# Changing a nanobody against a YlmC/YmxH family sporulation protein

The target was a YlmC/YmxH family sporulation protein from Bacillota.

Target sequence: MRICSVNELKNKEVINLCDGSRLGYVSDIEIDLDCGSVISLLVPGDARLFSFGKCELIRVLWCDIERIGDDVILVRKQLPSGELNGDNRNKR

Starting nanobody, numbered sequentially along the chain: EVQLVESGGGLVQAGGSLRLSCAASGSIENVLNLGWYRQAPGKQRVVVASIYSDDDTYYSNSVKGRFTISRDNAKNTVYLQMNSLKPEDTAVYYCWLLPSVNEQYWGQGTQVTVSS

Predicted complex (target, then binder):
């Protein structure tokens, strides 16, 4: 059983193995209150669009996580177009 | 700093095979992830196949059963055996190495062209 605090998660950078991009650091999580399970990690999007106090959050589903290391979270989040993915079913 | 040099690309007829090689200037044994990405004209670069340090492998759905990734840690070399090639496989193929979260290295790319 591996245990990780939320503060420890927030110190890890998320890298999308689908395209090699750095998504950023975990800022929040979403929890299913009925069962206590983590559903997703939230990662800030493009901070340059931080106008009017808005920041786009990237939602990374727990099932998209491949590995959680000491400093990194490796994920396979489907890219936003069917033309570039290797999966015949679009995942979001 | 690690340098990556790809070789083995070229022109091949559909149904044919190619083997790509990527020579790294440093150790590839204990990296977080390494592998091959490709970029077709007008498309974004996407993963083809990759290997973790424990030799667990990943293949995109479009290449499963046709492509095989492998490595030789003693030679610091990563390979991609590409069989049953299709015109849709036409792209520039890039070697990629992720030693740690703060380090990413990309090769210059090698062109693979599959004629119908």
């Amino acid at each position: 059983m591996r245990i990780c605090s939320v503060n420890e998660l927030k110190n890890k950078e998320v890298i999308n193995l689908c395209d090699g991009s750095r998504l950023g650091y975990v800022s929040d999580i979403e929890i299913d209150l009925d069962c206590g399970s983590v559903i997703s990690l939230l990662v800030p999007g493009d901070a340059r669009l931080f106008s009017f106090g808005k920041c786009e959050l990237i939602r990374v589903l727990w099932c998209d996580i491949e590995r959680i290391g000491d400093d990194v979270i490796l994920v396979r989040k489907q890219l936003p177009s069917g033309e570039l993915n290797g999966d015949n079913r679009n995942k979001r | 700093e690690v340098q990556l040099v790809e070789s083995g690309g070229g022109l091949v007829q559909a149904g044919g095979s190619l083997r790509l090689s990527c020579a790294a200037s440093g150790s590839i044994e204990n990296v977080l992830n390494l592998g091959w990405y490709r970029q077709a004209p007008g498309k974004q670069r996407v993963v083809v196949a990759s290997i973790y340090s424990d030799d667990d492998t990943y293949y995109s759905n479009s290449v499963k059963g046709r492509f095989t990734i492998s490595r030789d840690n003693a030679k610091n070399t990563v390979y991609l055996q590409m069989n049953s090639l299709k015109p849709e496989d036409t792209a520039v193929y890039y070697c990629w190495l992720l030693p740690s979260v703060n380090e990413q290295y990309w090769g210059q790319g090698t062109q693979v062209t599959v004629s119908s």

All structures and binding effects described here were computed, not measured.

## 1. D54W, N102K and Q104D

In the binder's CDR2, D54 formed a salt bridge with target R67. In CDR3, N102 grazed target R22, and Q104 hydrogen-bonded to the backbone of target G20.

The predictions marked this mutant a loser for binding, and the starting design remained the parent sequence. It could not be placed reliably on the target. Tryptophan cannot pair charges with arginine, a plausible cost, but the three effects were inseparable.

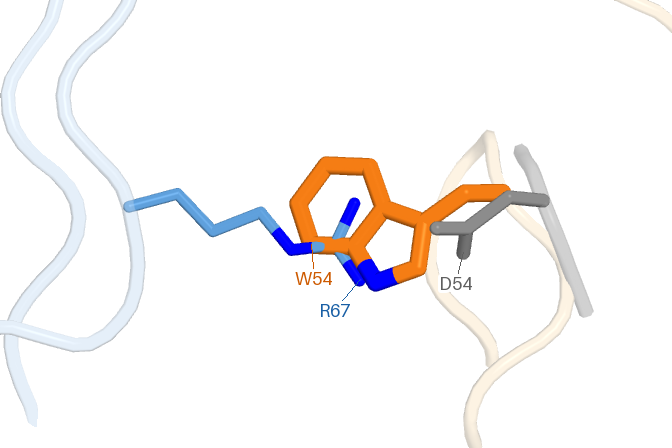
D54W near target R67, overlaid on the parent pose, with the old side chain gray, the new one orange and target residues blue. Here and below, any dashes link polar atoms that lie close in one sampled model; a bond that most other predictions lack is treated as absent in the text.

## 2. E29A, N33A and V101P

In CDR1, E29 had no steady contact and N33 brushed target L17. V101, in CDR3, packed against target E13 and V72, and its backbone hydrogen-bonded to target R22.

Carrying these changes, the binder was predicted to attach less firmly, so they were dropped. Its position was uncertain. Proline restricts the backbone and lacks an amide hydrogen, which may have disturbed the loop beside R22.

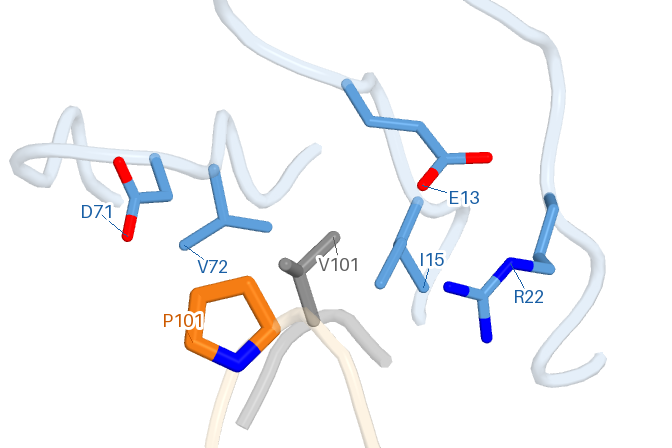
V101P overlaid on the parent pose, near target E13, R22 and V72.

## 3. L32Y, D56I and L98V

L32 of CDR1 rested on target V72, D56 of CDR2 formed a salt bridge with target R67, and L98 of CDR3 lay against target I15.

When it came to this mutant, predicted binding got worse, and the parent sequence stayed. No dependable pose emerged. Removing a charge partner and resizing two hydrophobic side chains could each have contributed.

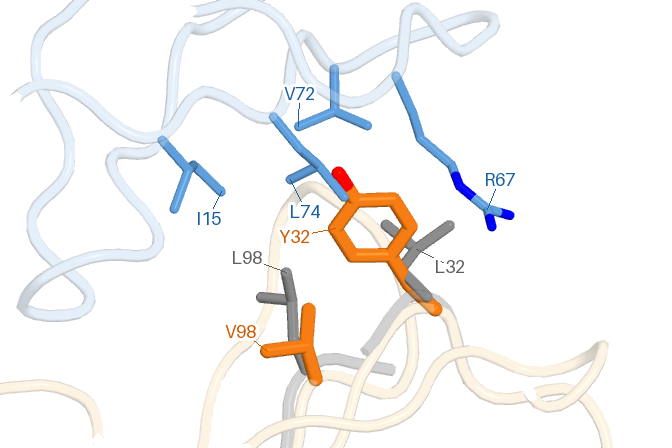
L32Y and L98V overlaid on the parent pose, near target I15, V72 and L74.

## 4. Y52F, V101P and N102D

Y52, in CDR2, hydrogen-bonded to target E66 and packed against target R67 and L74. Binder V101 touched target E13, V72 and R22, while binder N102 only skimmed R22.

This mutant showed reduced predicted binding and was discarded. Its placement was unresolved. It shared V101P with mutant 2, casting suspicion on the proline without isolating it.

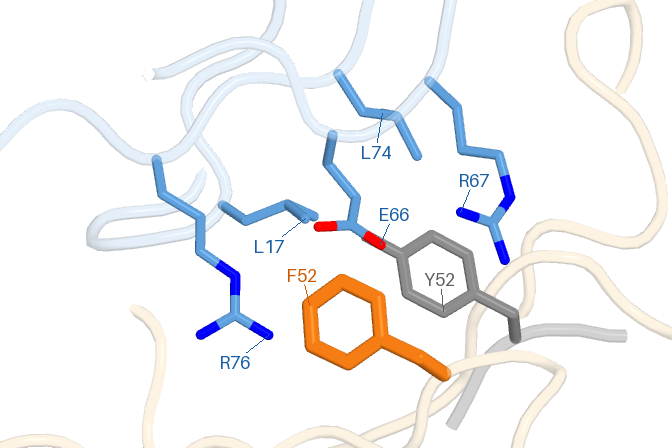
Y52F beside target E66, R67 and L74.

## 5. N102K

The only change fell on CDR3 residue N102, with its marginal contact to target R22.

The calculations made N102K a winner for binding, and it entered the parent sequence. K102 hydrogen-bonded to target Y25 and the backbone of target N11, packed on target D71, and bonded through its own backbone to R22. Elsewhere, binder L32 gained packing on target L74, and binder Y52 on target E66. Lysine's length probably let it reach polar partners beyond asparagine's range. Its presence in mutant 1 showed that companions can mask a useful change.

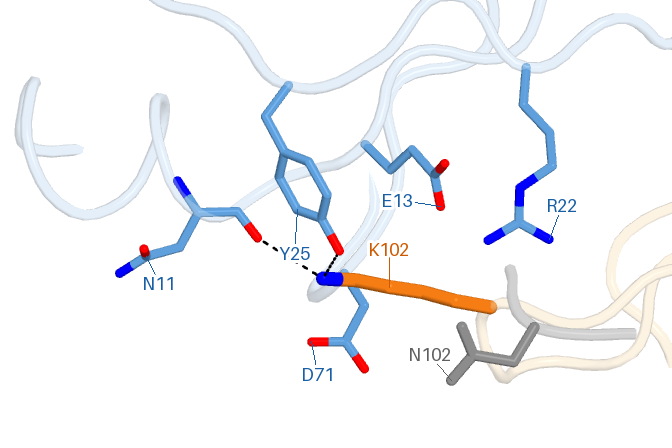
N102K among target N11, R22, Y25 and D71.

## 6. Y58Q

The ring of CDR2 residue Y58 packed against target R76 and N88.

With Y58Q, the binder was expected to attach far less firmly, and tyrosine was kept. The model gave no trustworthy pose. An aromatic face suits arginine's flat, charged end, and flexible glutamine was probably a poor substitute.

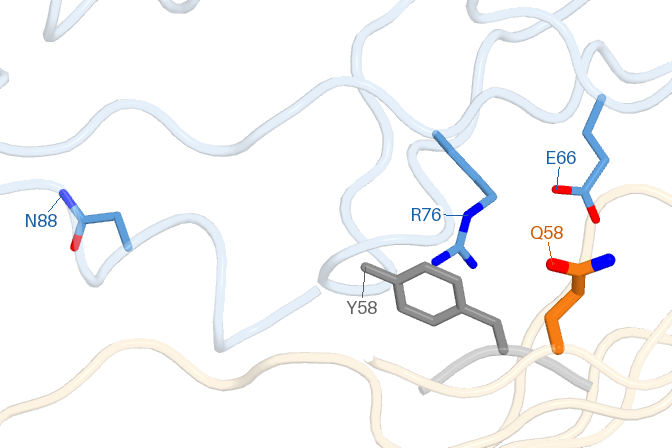
Y58Q near target R76 and N88.

## 7. Y52F, Y58L and K102D

Binder Y52 contacted target E66, R67 and L74, and binder Y58 contacted R76 and N88. K102 linked CDR3 to target N11, R22, Y25 and D71.

For this combination, predicted binding worsened, leaving the parent sequence unchanged. The contacts could not be established. Losing the ring at 58 may have hurt, as may placing an acid near target D71.

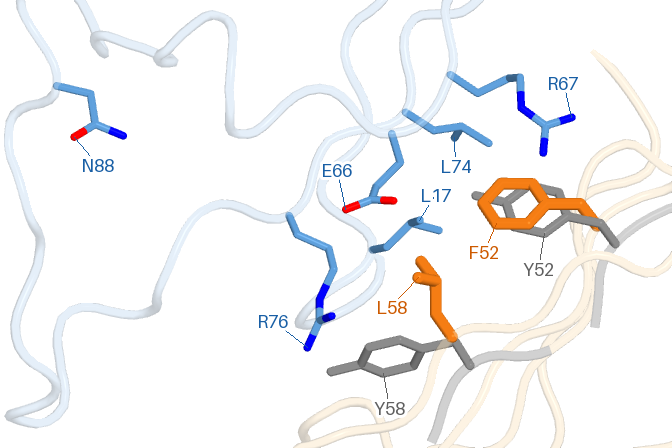
Y52F and Y58L near target E66, R67 and R76.

## 8. Y58H

This change replaced the binder's tyrosine beside target R76 and N88 with a smaller, more polar ring.

The Y58H mutant showed reduced computed binding and was not kept. Its pose was uncertain too. The decline was milder than with glutamine, suggesting that histidine only partly replaced tyrosine's broad surface.

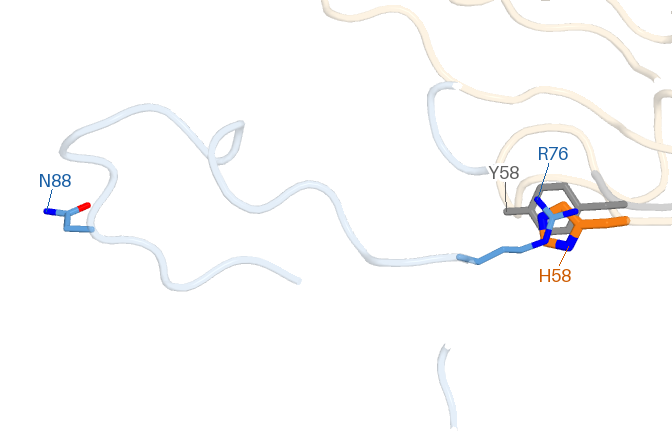
Y58H near target R76 and N88.

## 9. D56N, Y58R and K102R

Binder D56 paired with target R67, Y58 leaned on target R76 and N88, and K102 bonded to target N11, R22 and Y25.

The predictions rated this mutant a heavy loser for binding, and it was set aside. No convincing complex formed. Removing an acid and adding arginine plausibly made CDR2 too positive for a surface bearing R67 and R76.

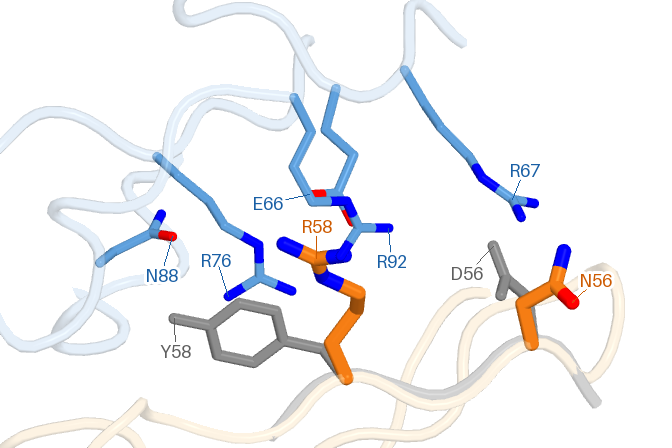
Y58R and D56N overlaid on the parent pose, near target R67 and R76.

## 10. Y52E, D56E and L98F

Binder Y52 lay against target E66, R67 and L74, and D56 paired with R67. In CDR3, L98 packed on target I15 and L74.

So changed, the binder was predicted to hold much less firmly, and the parent sequence stood. Its orientation was undetermined. Glutamate at 52 gave up a ring and may have repelled target E66, although the other changes could share responsibility.

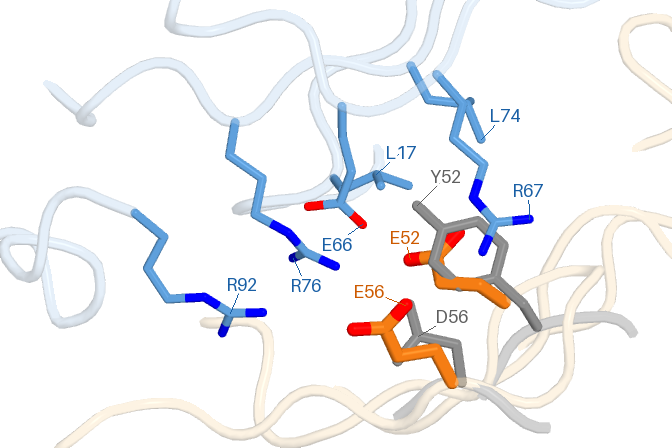
Y52E and D56E overlaid on the parent pose, near target E66, R67 and L74.

## 11. W96F

W96, at the base of CDR3, packed against target L17.

With W96F, predicted binding stayed about where it was, and tryptophan was retained. The smaller ring only grazed L17, but binder N33 now packed against that leucine, perhaps compensating.

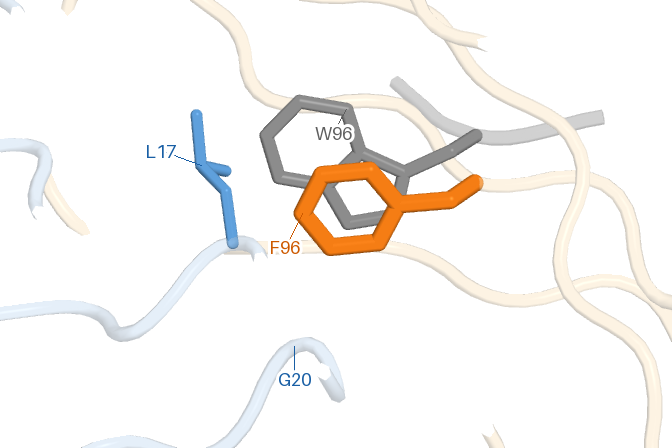
W96F beside target L17 and G20.

## 12. Y52P, D54F and K102Y

In CDR2, Y52 touched target E66, R67 and L74, and D54 paired with R67. Binder K102 held its hydrogen bonds to target N11, R22 and Y25.

This mutant showed sharply reduced predicted binding and went no further. It lacked a credible pose. Proline may have distorted CDR2, while both new aromatics displaced charged side chains from polar surroundings.

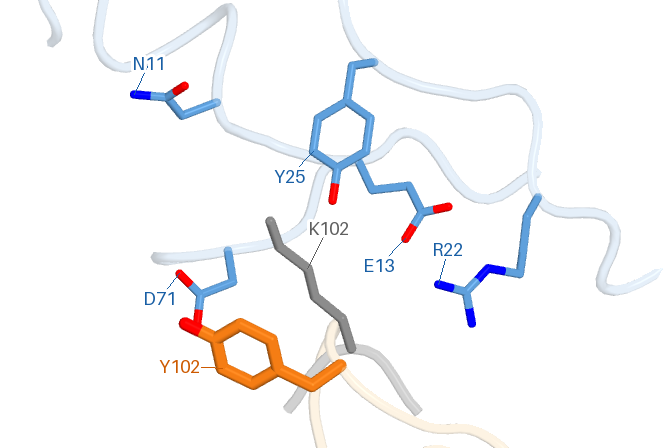
K102Y overlaid on the parent pose, near target N11, R22, Y25 and D71.

## 13. S50D, V101R and Q104L

S50 of CDR2 just reached target R76. In CDR3, V101 by now had no steady contact, while Q104 hydrogen-bonded to the backbone of target G20 and packed on target R22.

The calculations made this mutant a decisive winner for binding, and it became the parent sequence. D50 formed a salt bridge with R76, and R101 formed one with target D71. L104 kept the packing on R22 without the hydrogen bond, and binder Y52 lost its packing on target E66 and L74. Matching charges at two underused positions probably outweighed these losses, though no change was tested alone.

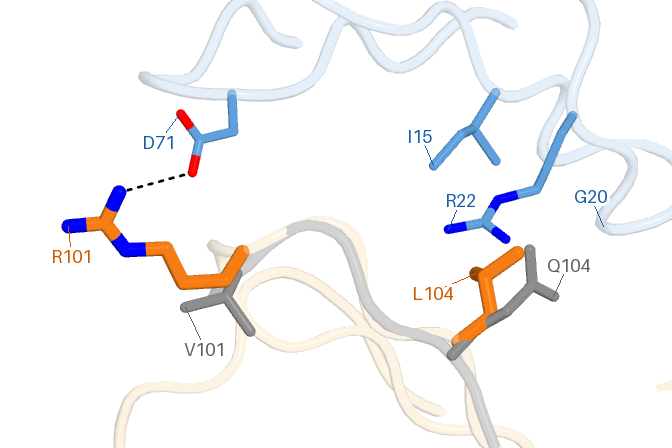
Q104L and V101R near target I15, G20, R22 and D71.

## 14. Y52R, Y58V and L104Y

Binder Y52 now packed on target L17 and R67 and hydrogen-bonded to target E66 and R76. Y58 rested on R76, and L104 on target R22.

Carrying these changes, the binder was expected to attach far less firmly, so none was adopted. R52 formed a salt bridge with E66, V58 still touched R76, and Y104 packed on target I15 and R22. However, binder D54 and D56 both lost their salt bridges to R67, and K102 lost its bond to target Y25. The new charge pair apparently came at the expense of the existing network.

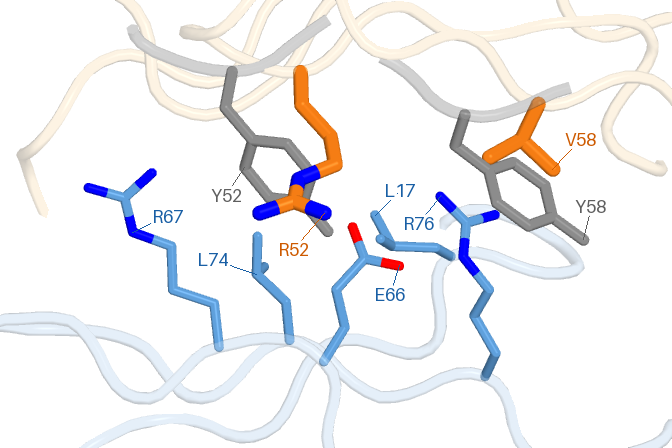
Y52R and Y58V among target E66, R67 and R76.

## 15. Y52F, Y58L and R101P

Binder Y52 contacted target L17, E66, R67 and R76, Y58 packed on R76, and R101 paired with target D71.

In this case predicted binding got much worse, and the parent sequence was preserved. The binder could not be positioned with confidence. Losing both the ring at 58 and the charge at 101 was a plausible cause, given the earlier mutants.

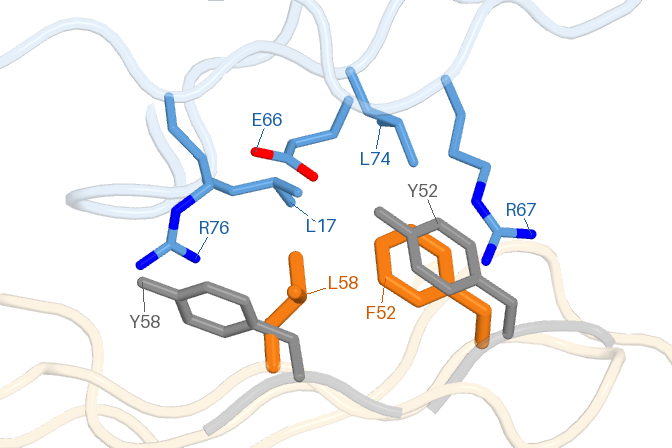
Y52F and Y58L near target L17, E66, R67 and R76.

## 16. N33V, Y52F and P99R

N33 of CDR1 lightly touched target L17, L74 and R76. Binder Y52 packed on L17 and R67 and hydrogen-bonded to E66 and R76, while P99 of CDR3 had no steady partner.

This mutant showed improved predicted binding and became the parent sequence. The pose shifted. F52 packed on target L17, E66 and R67, V33 grazed L17 and L74, and R99 found no lasting contact. Binder W96 gained a hydrogen bond to the backbone of target G20, and R101 gained packing on target E13.

Against this, binder L32 and L98 left target L74, K102 lost target Y25, and D56 approached the like-charged target E66. These contacts did not clearly explain the gain, but the hydroxyl at 52 was evidently dispensable here.

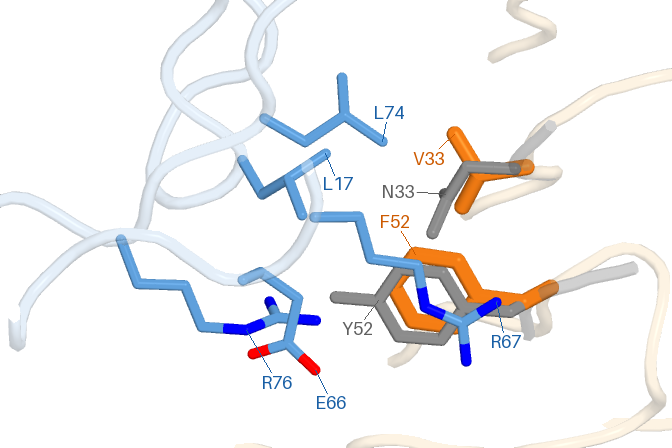
Y52F and N33V near target L17, E66, R67 and L74.

## 17. K102P

In the shifted pose, CDR3 residue K102 only brushed target R22.

The predictions rated K102P roughly neutral for binding, and lysine stayed. The pose moved again: P102 packed on target E13 and V72 and made a backbone hydrogen bond to R22. Binder R101 lost its own backbone bond to R22 and its packing on target E13 and Y25. The loop seemed to trade contacts between neighbors without net gain.

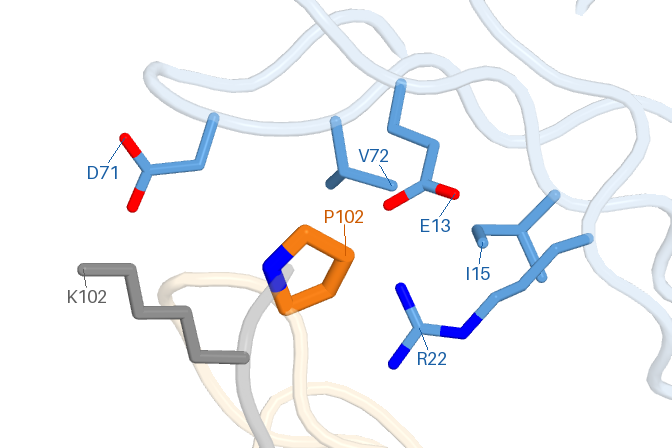
K102P near target E13, R22 and V72.

## 18. Y58F

This change removed the hydroxyl from binder Y58, which packed on target R76.

Carrying Y58F, the binder was predicted to attach about as firmly, and the parent sequence was unchanged. F58 kept the contact with R76. Together with the glutamine and histidine mutants, this suggested that the six-membered aromatic ring mattered more than the hydroxyl.

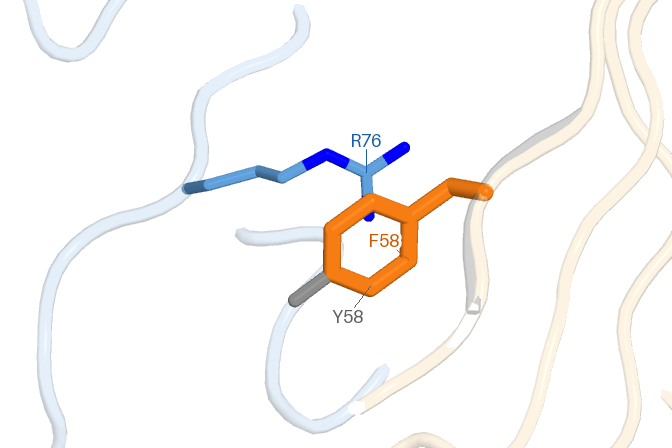
Y58F against target R76.

## 19. V33I, F52W and L98M

Binder V33 grazed target L17 and L74, F52 packed on target L17, E66 and R67, and L98 rested on target I15.

When it came to these changes, predicted binding got worse, and they were rejected. I33 packed on L17, while W52, M98 and binder L32 all reached target L74. Binder R101 paired with target E13 but approached the like-charged R22, and W96 lost its contacts with target I15 and G20. The larger or longer side chains may have pushed W96 out of place.

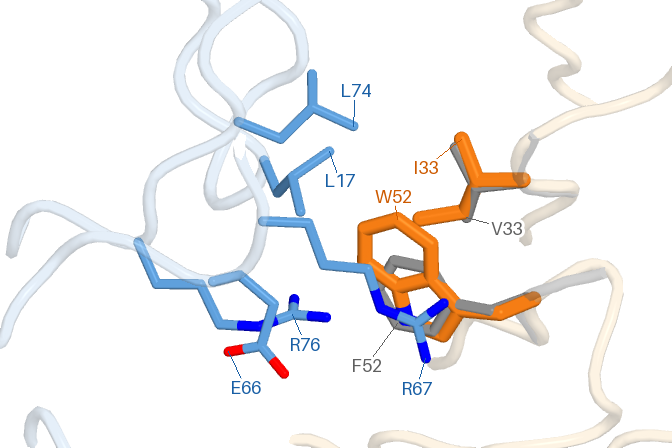
F52W and V33I near target L17, E66, R67 and L74, with the parent binder overlaid on the new pose.

## What the predictions favor

The best design was mutant 16, which carried N33V, S50D, Y52F, P99R, V101R, N102K and Q104L. It had a confidently modelled interface and was predicted to bind far better than the start.

Final sequence: EVQLVESGGGLVQAGGSLRLSCAASGSIENVLVLGWYRQAPGKQRVVVADIFSDDDTYYSNSVKGRFTISRDNAKNTVYLQMNSLKPEDTAVYYCWLLRSRKELYWGQGTQVTVSS

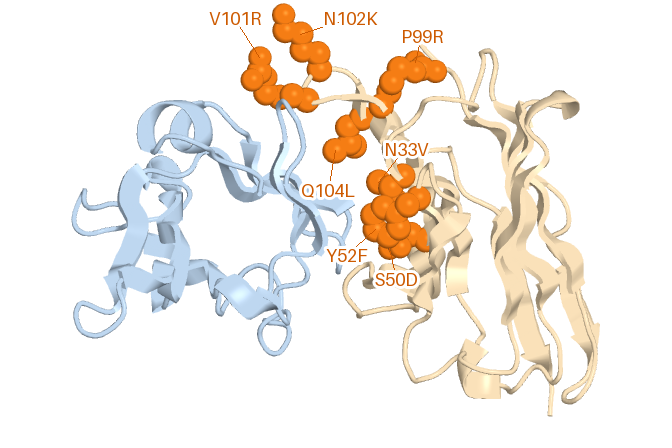
The final complex, with the target pale blue, the binder pale orange and side chains differing from the start as orange spheres.

The predictions favored hydrophobic cover for target I15 and L17, supplied by binder W96, L98 and L104, with phenylalanine tolerated at 96 in an earlier parent. The unchanged framework also contributed: binder Y37, V47 and W106 lay along target L17 to G20, and Q44 touched target L79.

In CDR2, they favored aspartates at 50, 54 and 56 facing target R76 and R67, with phenylalanine or tyrosine at 52 and 58. The evidence was firmest at 58, where single changes were tested. In CDR3, they favored a long, basic residue reaching toward target N11, Y25 and D71, a role filled first by K102 and finally by R101.

They disfavored glutamine or histidine at 58. Combinations that removed the acids facing R67, put a charge at 52, placed proline at 52 or 101, or enlarged several packing residues at once also fared poorly, although individual blame remained uncertain.